The target is a DNA-binding transcriptional regulator with an XRE-family HTH domain, from Arsukibacterium tuosuense.

Target sequence: MNSIEKPSLSIRVGRLIAEHRKSEGLTQAKLSEMMQVEKETLSRIETGKISPSLDRIEQIASLLHRPVYDFFLEPTENDLEHSILEMFQNMNVEQKKYVYIIIRELTKLTSYSSVKS

Starting minibinder: SRRTFLFILARFLRSVQAVGDSNLSPEERERKYQEAEADFRRRYRAFLAREAREERRRRRGGGGDDDDDDD

The predicted pose of the binder on its target:
Amino acid sequence: MNSIEKPSLSIRVGRLIAEHRKSEGLTQAKLSEMMQVEKETLSRIETGKISPSLDRIEQIASLLHRPVYDFFLEPTENDLEHSILEMFQNMNVEQKKYVYIIIRELTKLTSYSSVKS
Amino acid sequence: SRRTFLFILARFLRSVQAVGDSNLSPEERERKYQEAEADFRRRYRAFLAREAREERRRRRGGGGDDDDDDD
Repeated sequence: MNSIEKPSLSIRVGRLIAEHRKSEGLTQAKLSEMMQVEKETLSRIETGKISPSLDRIEQIASLLHRPVYDFFLEPTENDLEHSILEMFQNMNVEQKKYVYIIIRELTKLTSYSSVKS
Repeated sequence: SRRTFLFILARFLRSVQAVGDSNLSPEERERKYQEAEADFRRRYRAFLAREAREERRRRRGGGGDDDDDDD
């Protein structure tokens, strides 16, 4: 079986719309309001049940402050790791310290939330 | 998964970078940093909760149904 058949472009675009929306902290209700569409319409776009027009994708990209290609290209883990390292190295010393402290604090919390009964 | 965490982390770093690139007063810059941190912490907690739910589902043998996000 050829398992490399990708989900349709509509499904992949819809997933990226949902991921970027969640990254901005927006609910479907809020983004659909900003798009001037029904929440159900956005839900169907995000699940790939309907295809957004190119104009619609451009509207969404503008609302989420992202380039249009972010809704077509799904970065690999290596792409994300490279981008993260590059952004961190380009930060000034105070920003680096700030980010480091926050990440260290969060990672220290995981060991005590295990399912230890 | 690891990909989702990297996505969340990349978003946080981009937000911090954008604040540093801005021409904001020190007070406004600090407020923007705090907003970025709060957003990152909220998303990270949501990510951990989702991972915990999926882990419990796997232990019950419930097959890989991951229908968790219809905000």

All structures and effects on binding described here are computed predictions, not laboratory measurements.

## Variant 1: L6A+D69E+D71S

The binder's L6, in its first helix, lies against target residues E77, L80, E81 and I84. In the binder's tail, D71 forms a salt bridge with target R21, while D69 has no lasting partner. What happens when the leucine shrinks and the tail changes?

Result: Predicted binding is greatly reduced, with no reliable bound structure, so the starting design remains the running best. Alanine probably leaves a gap against the target's L80 and I84, though the tail edits may contribute.

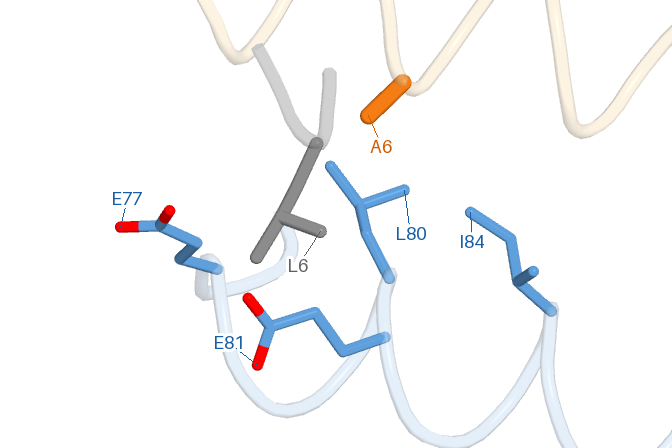
L6A beside target E77, L80, E81 and I84, with the old side chain gray, the new one orange and target residues blue. In every panel, a dashed line is a polar contact in that particular model; the text goes by what most predictions agree on, which may be fewer bonds.

## Variant 2: Q17M+R42K

Binder Q17, in the first helix, only grazes the target's M87, N90, M91 and Q95. R42, in the second helix, makes no consistent contact. Do methionine and lysine make a difference?

Result: Predicted binding is essentially unchanged, and neither edit is kept. M17 settles against target M87 and M91, and binder R11 gains a salt bridge to target E24, but these additions bring no clear benefit.

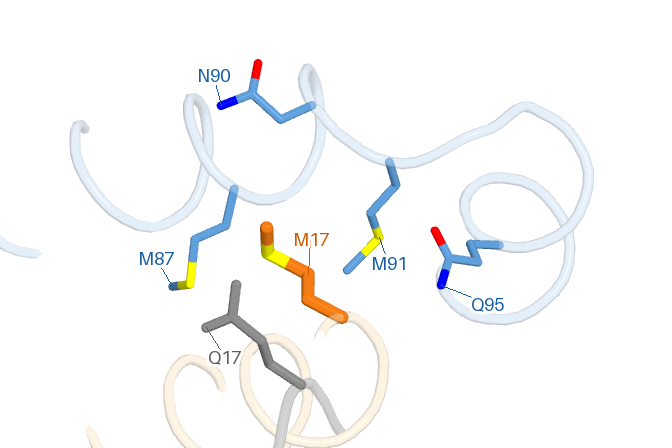
Q17M with target M87, N90, M91 and Q95.

## Variant 3: L13W+R59D

The binder's L13 sits in a hydrophobic patch formed by target I84, M87, M91 and V99. R59, far along the second helix, has no regular partner. How do a tryptophan in the patch and a distant charge reversal fare?

Result: The pair is predicted to be very harmful and is dropped. No dependable complex emerges. Tryptophan's double ring may be too bulky for the patch, although R59D cannot be ruled out.

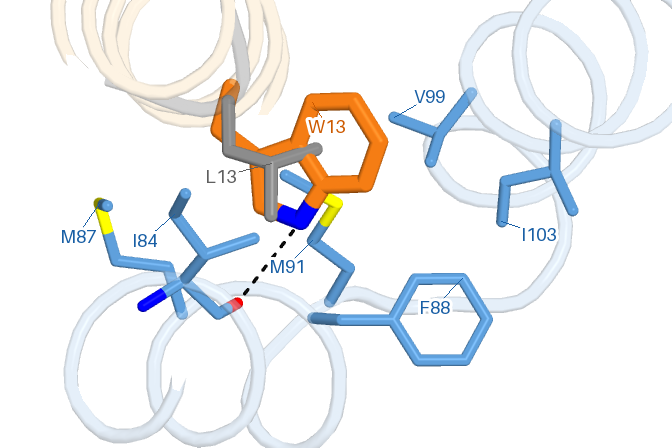
L13W among target I84, M87, F88, M91, V99 and I103.

## Variant 4: R2N+R14Y

At the start of the binder, R2 forms salt bridges with target E77 and E81. Further along that helix, R14 rests against target M87. What follows from replacing both arginines with neutral residues?

Result: The modelled interaction gets weaker, so the running best stands. N2 hydrogen-bonds to target E77 but cannot form salt bridges, while Y14 still touches M87. Losing a positive charge beside the glutamates is a plausible cause.

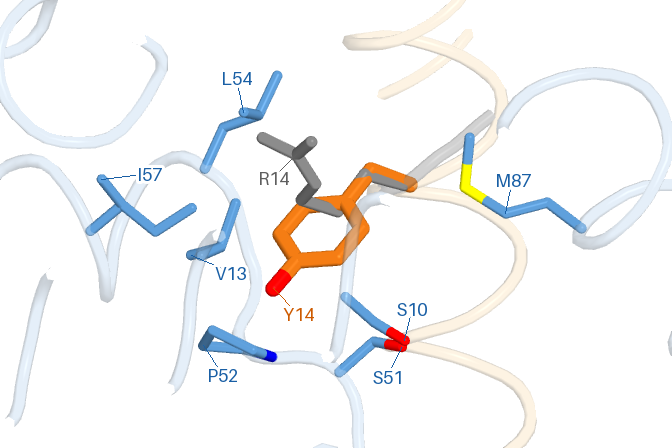
R14Y with target S10, V13, S51, P52, L54, I57 and M87, the old binder laid onto the new pose.

## Variant 5: R3N+Y33L

Binder R3 forms a salt bridge with target E74, touches E77 and hydrogen-bonds to the backbone of P75. Y33, in the second helix, hydrogen-bonds to target Q95 and leans on Y98. Can asparagine and leucine take their places?

Result: Predicted binding is weaker, and the edits are discarded. N3 touches only target L80, and L33 stays against Y98 without the bond to Q95. Both edits remove polar links, so either could be responsible.

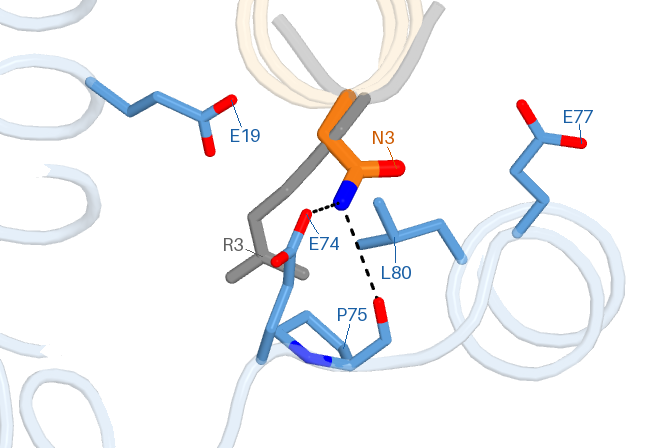
R3N with target E19, E74, P75, E77 and L80, the old binder laid onto the new pose.

## Variant 6: R11M+E37K

In the running best, R11 of the first helix has no stable partner. E37 of the second hydrogen-bonds to target Y98 and touches I102. What do a methionine and a charge reversal do here?

Result: They are predicted to be harmless, but are not adopted. M11 reaches target R66, while K37 keeps the I102 contact and loses the hydrogen bond. That bond appears dispensable, unless the methionine compensates.

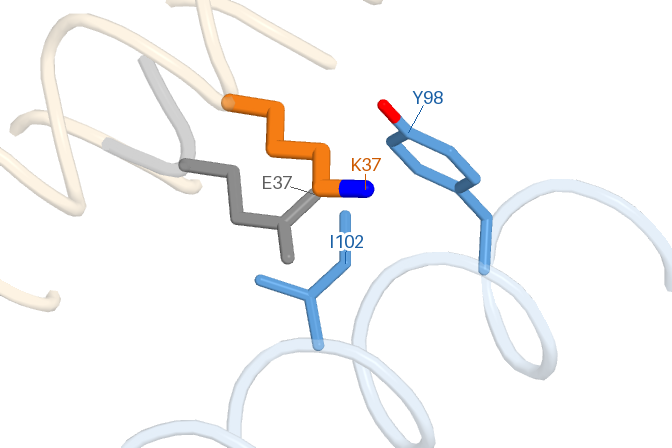
E37K beside target Y98 and I102.

## Variant 7: F7R+R43K

The binder's F7 lies against target H20, and its R43 hydrogen-bonds to the backbone of target S23. How does the interface respond to arginine and lysine at these positions?

Result: Predicted binding stays about the same, as does the running best. R7 forms a salt bridge with target E19 and touches H20, S23 and L80, while K43 pairs with E24. The cost of pulling charged groups out of water may offset these gains.

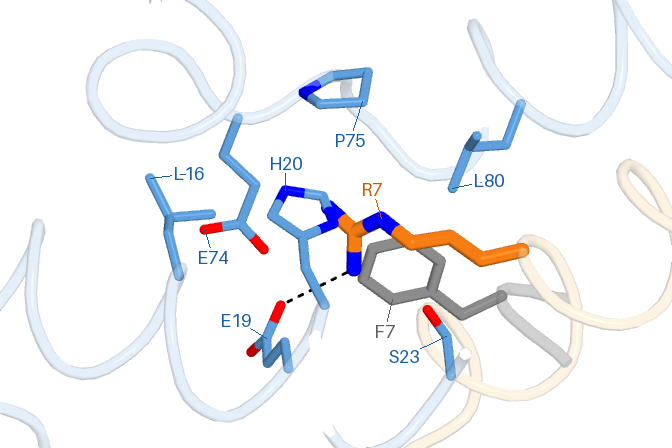
F7R with target L16, E19, H20, S23, E74, P75 and L80.

## Variant 8: L13M+D71L

Binder L13 contacts target I84, M87, M91 and V99, and the terminal D71 pairs with target R21. What if the first becomes methionine and the second loses its charge?

Result: The modelled interaction is about as strong as before, and the edits are left behind. M13 trades target V99 for F88, suggesting that a flexible hydrophobic chain fits the patch. L71 has no lasting contact, so the tail's salt bridge seems to matter little.

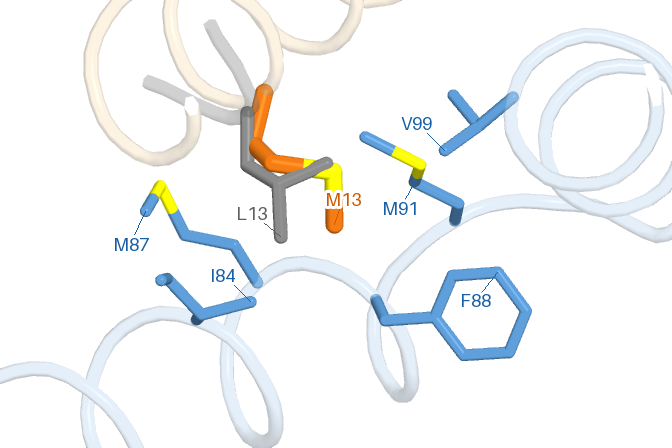
L13M among target I84, M87, F88, M91 and V99.

## Variant 9: L6V+R14L+F40W

Binder L6 touches target E77, L80, E81 and I84, and R14 touches M87. F40, in the second helix, covers target I102 and L106. How does this set of hydrophobic replacements fare?

Result: Predicted binding is far weaker, with no trustworthy placement of the binder, and the variant is dropped. Valine is shorter than leucine and less suited to a helix, while tryptophan may crowd its site. The individual effects cannot be separated.

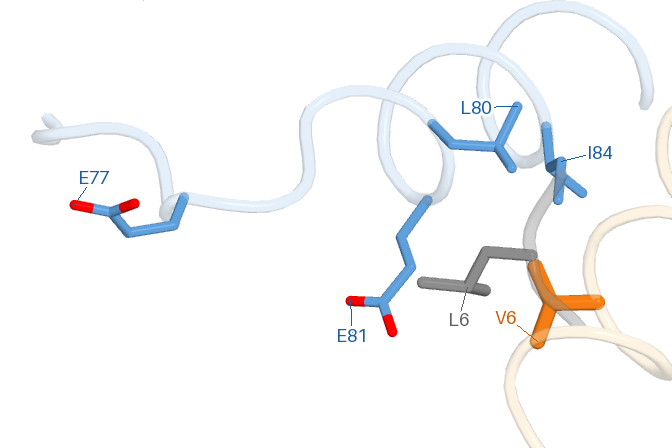
L6V beside target E77, L80, E81 and I84.

## Variant 10: T4I+F7Y+Q17N

Along the binder's first helix, T4 has no consistent partner, F7 touches target H20, and Q17 brushes M87, N90, M91 and Q95. What comes of changing these three together?

Result: Predicted binding is improved, and this becomes the running best. I4 lies against target E19, K22 and S23, Y7 spans E19, H20 and L80, and N17 touches M91. Binder R3 also reaches target E19, I8 meets S23, and R11 pairs with E24.

Broader coverage of this target helix may explain the gain, with isoleucine adding nonpolar surface and tyrosine offering a hydroxyl to polar neighbors. No edit is isolated, however, and variant 7 makes several similar contacts without benefit.

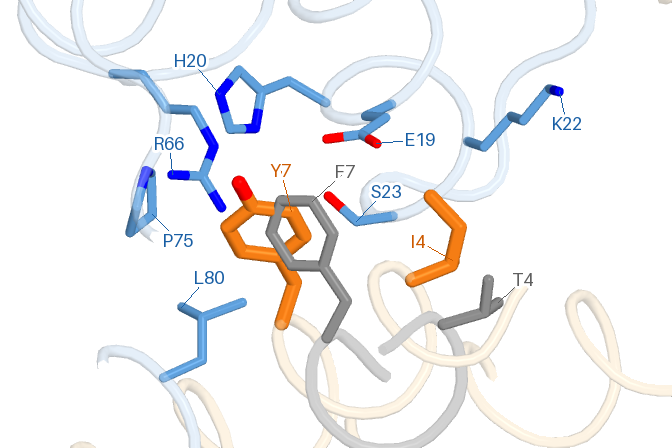
F7Y and T4I with target E19, H20, K22, S23, R66, P75 and L80.

## Variant 11: N17V+A46K

The binder's new N17 touches target M91, and A46 in the second helix just skims target G25. Do valine and lysine shift the balance?

Result: Predicted binding is effectively unchanged, so variant 10 remains the running best. V17 keeps the M91 contact, and K46 rests on G25. Together with variant 2, this suggests that position 17 accepts both polar and nonpolar side chains.

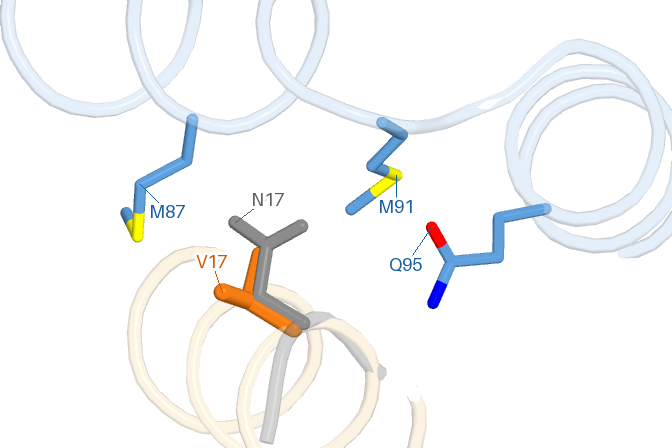
N17V with target M87, M91 and Q95.

## Variant 12: Y7D+L9N+R14F

In the binder's first helix, Y7 contacts target E19, H20 and L80, L9 contacts I84 and I103, and R14 contacts M87. What is the effect of making the first two small and polar and the third aromatic?

Result: The modelled interaction gets much weaker, no convincing complex forms, and the edits are discarded. Aspartate could be repelled by target E19, and asparagine would put a polar group against isoleucines. R14F may also contribute.

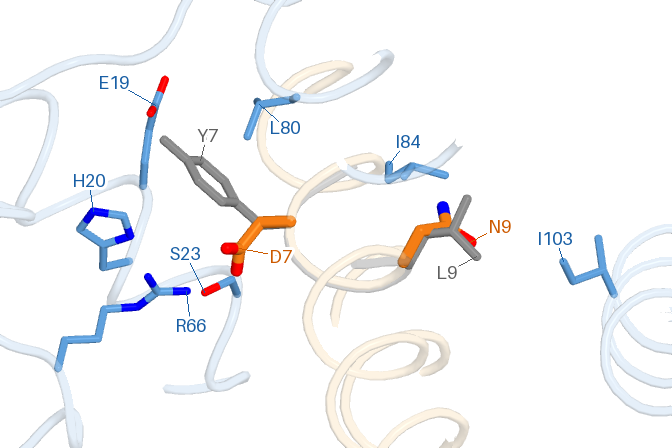
Y7D and L9N with target E19, H20, S23, R66, L80, I84 and I103, the variant laid onto the earlier design's pose.

## Variant 13: R3Y+L6I

Binder R3 now forms salt bridges with target E19 and E74, touches E77 and bonds to the P75 backbone. L6 still meets target E77, L80, E81 and I84. Can tyrosine and isoleucine do these jobs?

Result: Predicted binding is sharply reduced, and the running best holds. Y3 touches only target L80, giving up arginine's polar links. I6 keeps L80 and I84 but loses E77 and E81, perhaps because it branches closer to the backbone. Either loss could matter.

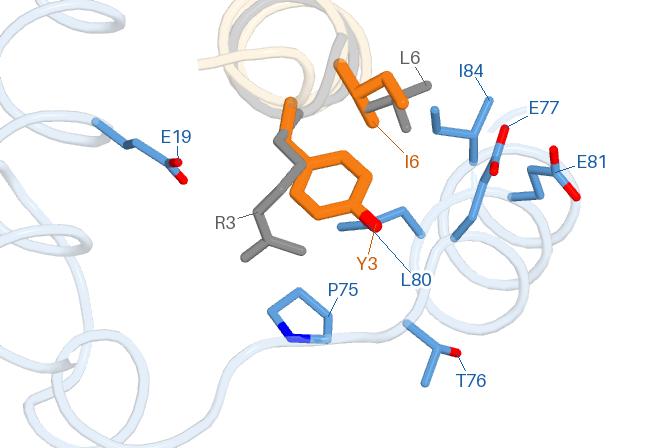
R3Y and L6I with target E19, P75, T76, E77, L80, E81 and I84.

## Variant 14: L13F+V16M

The binder's L13 contacts target I84, M87, M91 and V99. One turn along, V16 touches target M91, Q95 and V99, with a backbone hydrogen bond to Q95. What happens when both side chains grow?

Result: Predicted binding is stronger, making this the new running best. F13 keeps leucine's partners and adds target F88 and I103, while M16 extends to Y98. The pair probably fills the hydrophobic surface more completely, though neither edit is tested alone.

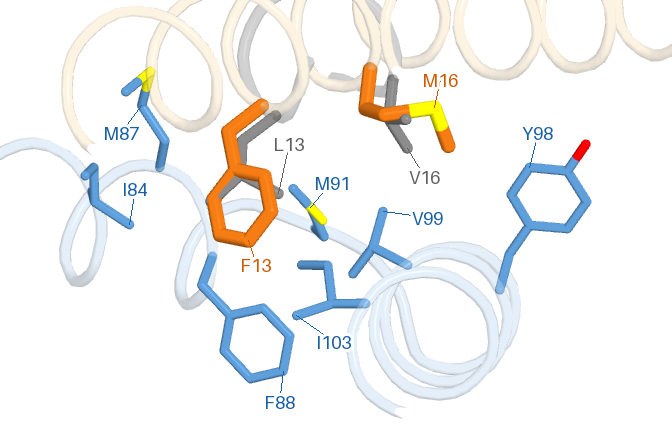
L13F and V16M among target I84, M87, F88, M91, Y98, V99 and I103.

## Variant 15: E37L+F40I

In the binder's second helix, E37 hydrogen-bonds to target Y98 and touches I102, while F40 covers I102, I103 and L106. How do two aliphatic side chains compare?

Result: The edits are predicted to be harmless but bring no gain, so they are not kept. L37 lies against target Y98 and I102, and I40 touches only I102. A new hydrogen bond from binder E30 to target Y98 may help offset the lost contacts.

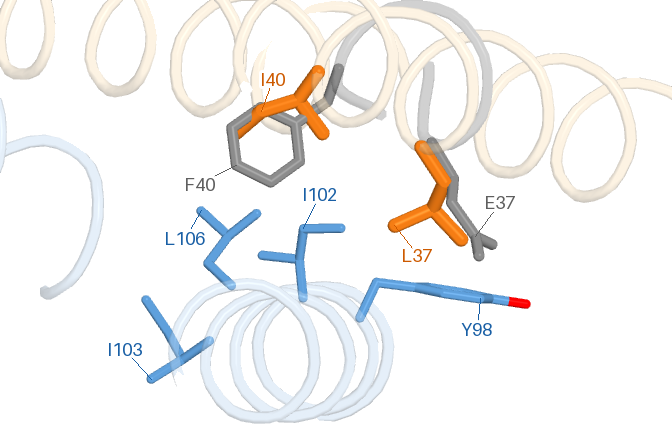
F40I and E37L with target Y98, I102, I103 and L106.

## Variant 16: Y44D+R50E

Binder Y44 rests on target L106. Further down the second helix, R50 touches target K22 and hydrogen-bonds to the backbone of L26, but sits near the like-charged R21. What do acidic residues do at both positions?

Result: Predicted binding is greatly reduced, with no reliable bound arrangement, and both edits are dropped. Aspartate is a poor partner for the target's leucine. Glutamate might suit R21, but cannot donate a hydrogen bond as arginine does, so either edit may be at fault.

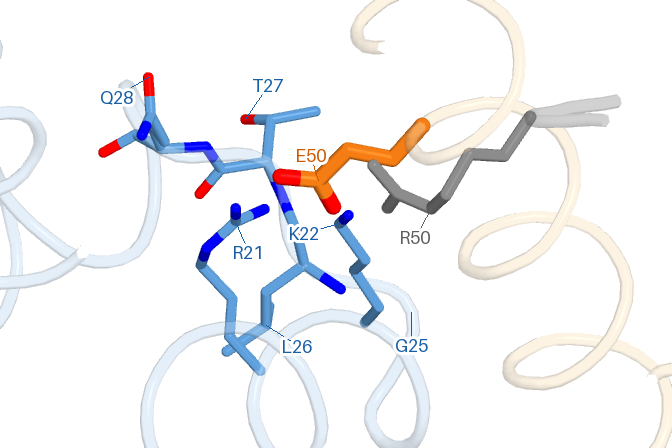
R50E with target R21, K22, G25, L26, T27 and Q28, the variant laid onto the earlier design's pose.

## Variant 17: F13W+R41Q+R50E

Binder F13 sits among target I84, M87, F88, M91, V99 and I103. R41 pairs with target E105 and touches L106, and R50 contacts K22 and the L26 backbone. How does a larger ring fare alongside the replacement of both arginines?

Result: The combination is predicted to be very harmful, yields no credible complex and is discarded. As in variant 3, tryptophan may overfill the patch. However, R41Q removes a salt bridge and R50E also appears in variant 16, so the cause remains uncertain.

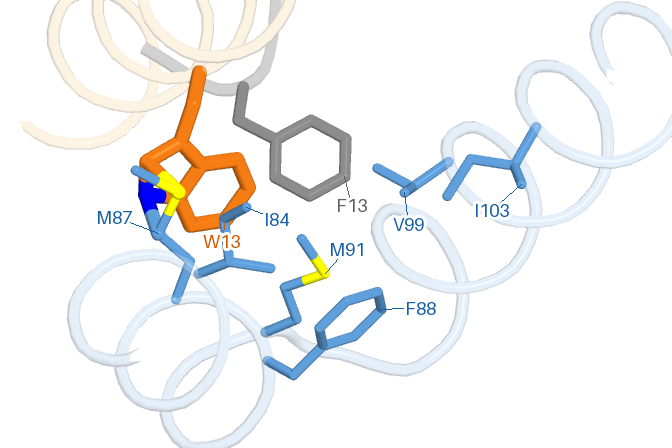
F13W among target I84, M87, F88, M91, V99 and I103.

## What this target wants

The best design overall is variant 14, carrying T4I+F7Y+L13F+V16M+Q17N. Its predicted binding is much stronger than the starting design's, and its interface is modelled with confidence.

Final sequence: SRRIFLYILARFFRSMNAVGDSNLSPEERERKYQEAEADFRRRYRAFLAREAREERRRRRGGGGDDDDDDD

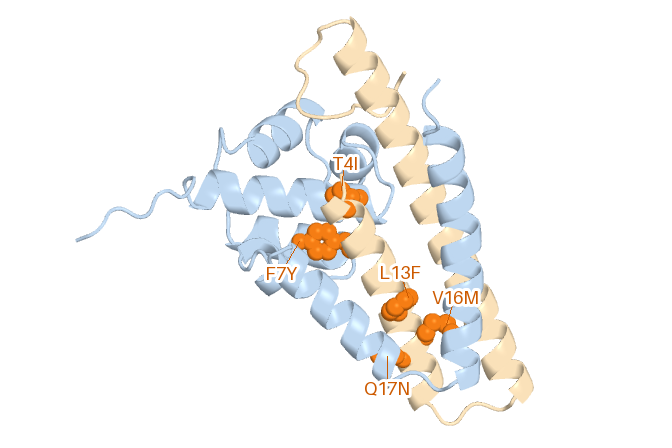
The final complex, with the target pale blue, the binder pale orange and side chains that differ from the start as orange spheres.

The predictions favor a hydrophobic face on the binder's first helix, where L6, L9, F12, F13 and M16 cover the target's surface from L80 and I84 across to V99, I102 and I103. Phenylalanine at 13 with methionine at 16 is the best pairing tried. Binder I4 and Y7 extend the interface over the target helix running from E19 to S23.

Around this core, the predictions favor arginines at binder positions 2 and 3, facing the target's E19, E74, E77 and E81. The second helix adds Y33 near target Q95 and Y98, hydrophobic residues at 40 and 44 over I102 and L106, and R41 opposite E105. Binder positions 17, 37 and 71 appear tolerant of change.

Edits to avoid, according to the predictions, include smaller or beta-branched residues at binder position 6, tryptophan at 13, small polar residues at 7, 9 or 44, glutamate at 50, and loss of the arginines at 2, 3 or 14. Each was tried only alongside other edits, so these warnings are firmer for the combinations than for any single change.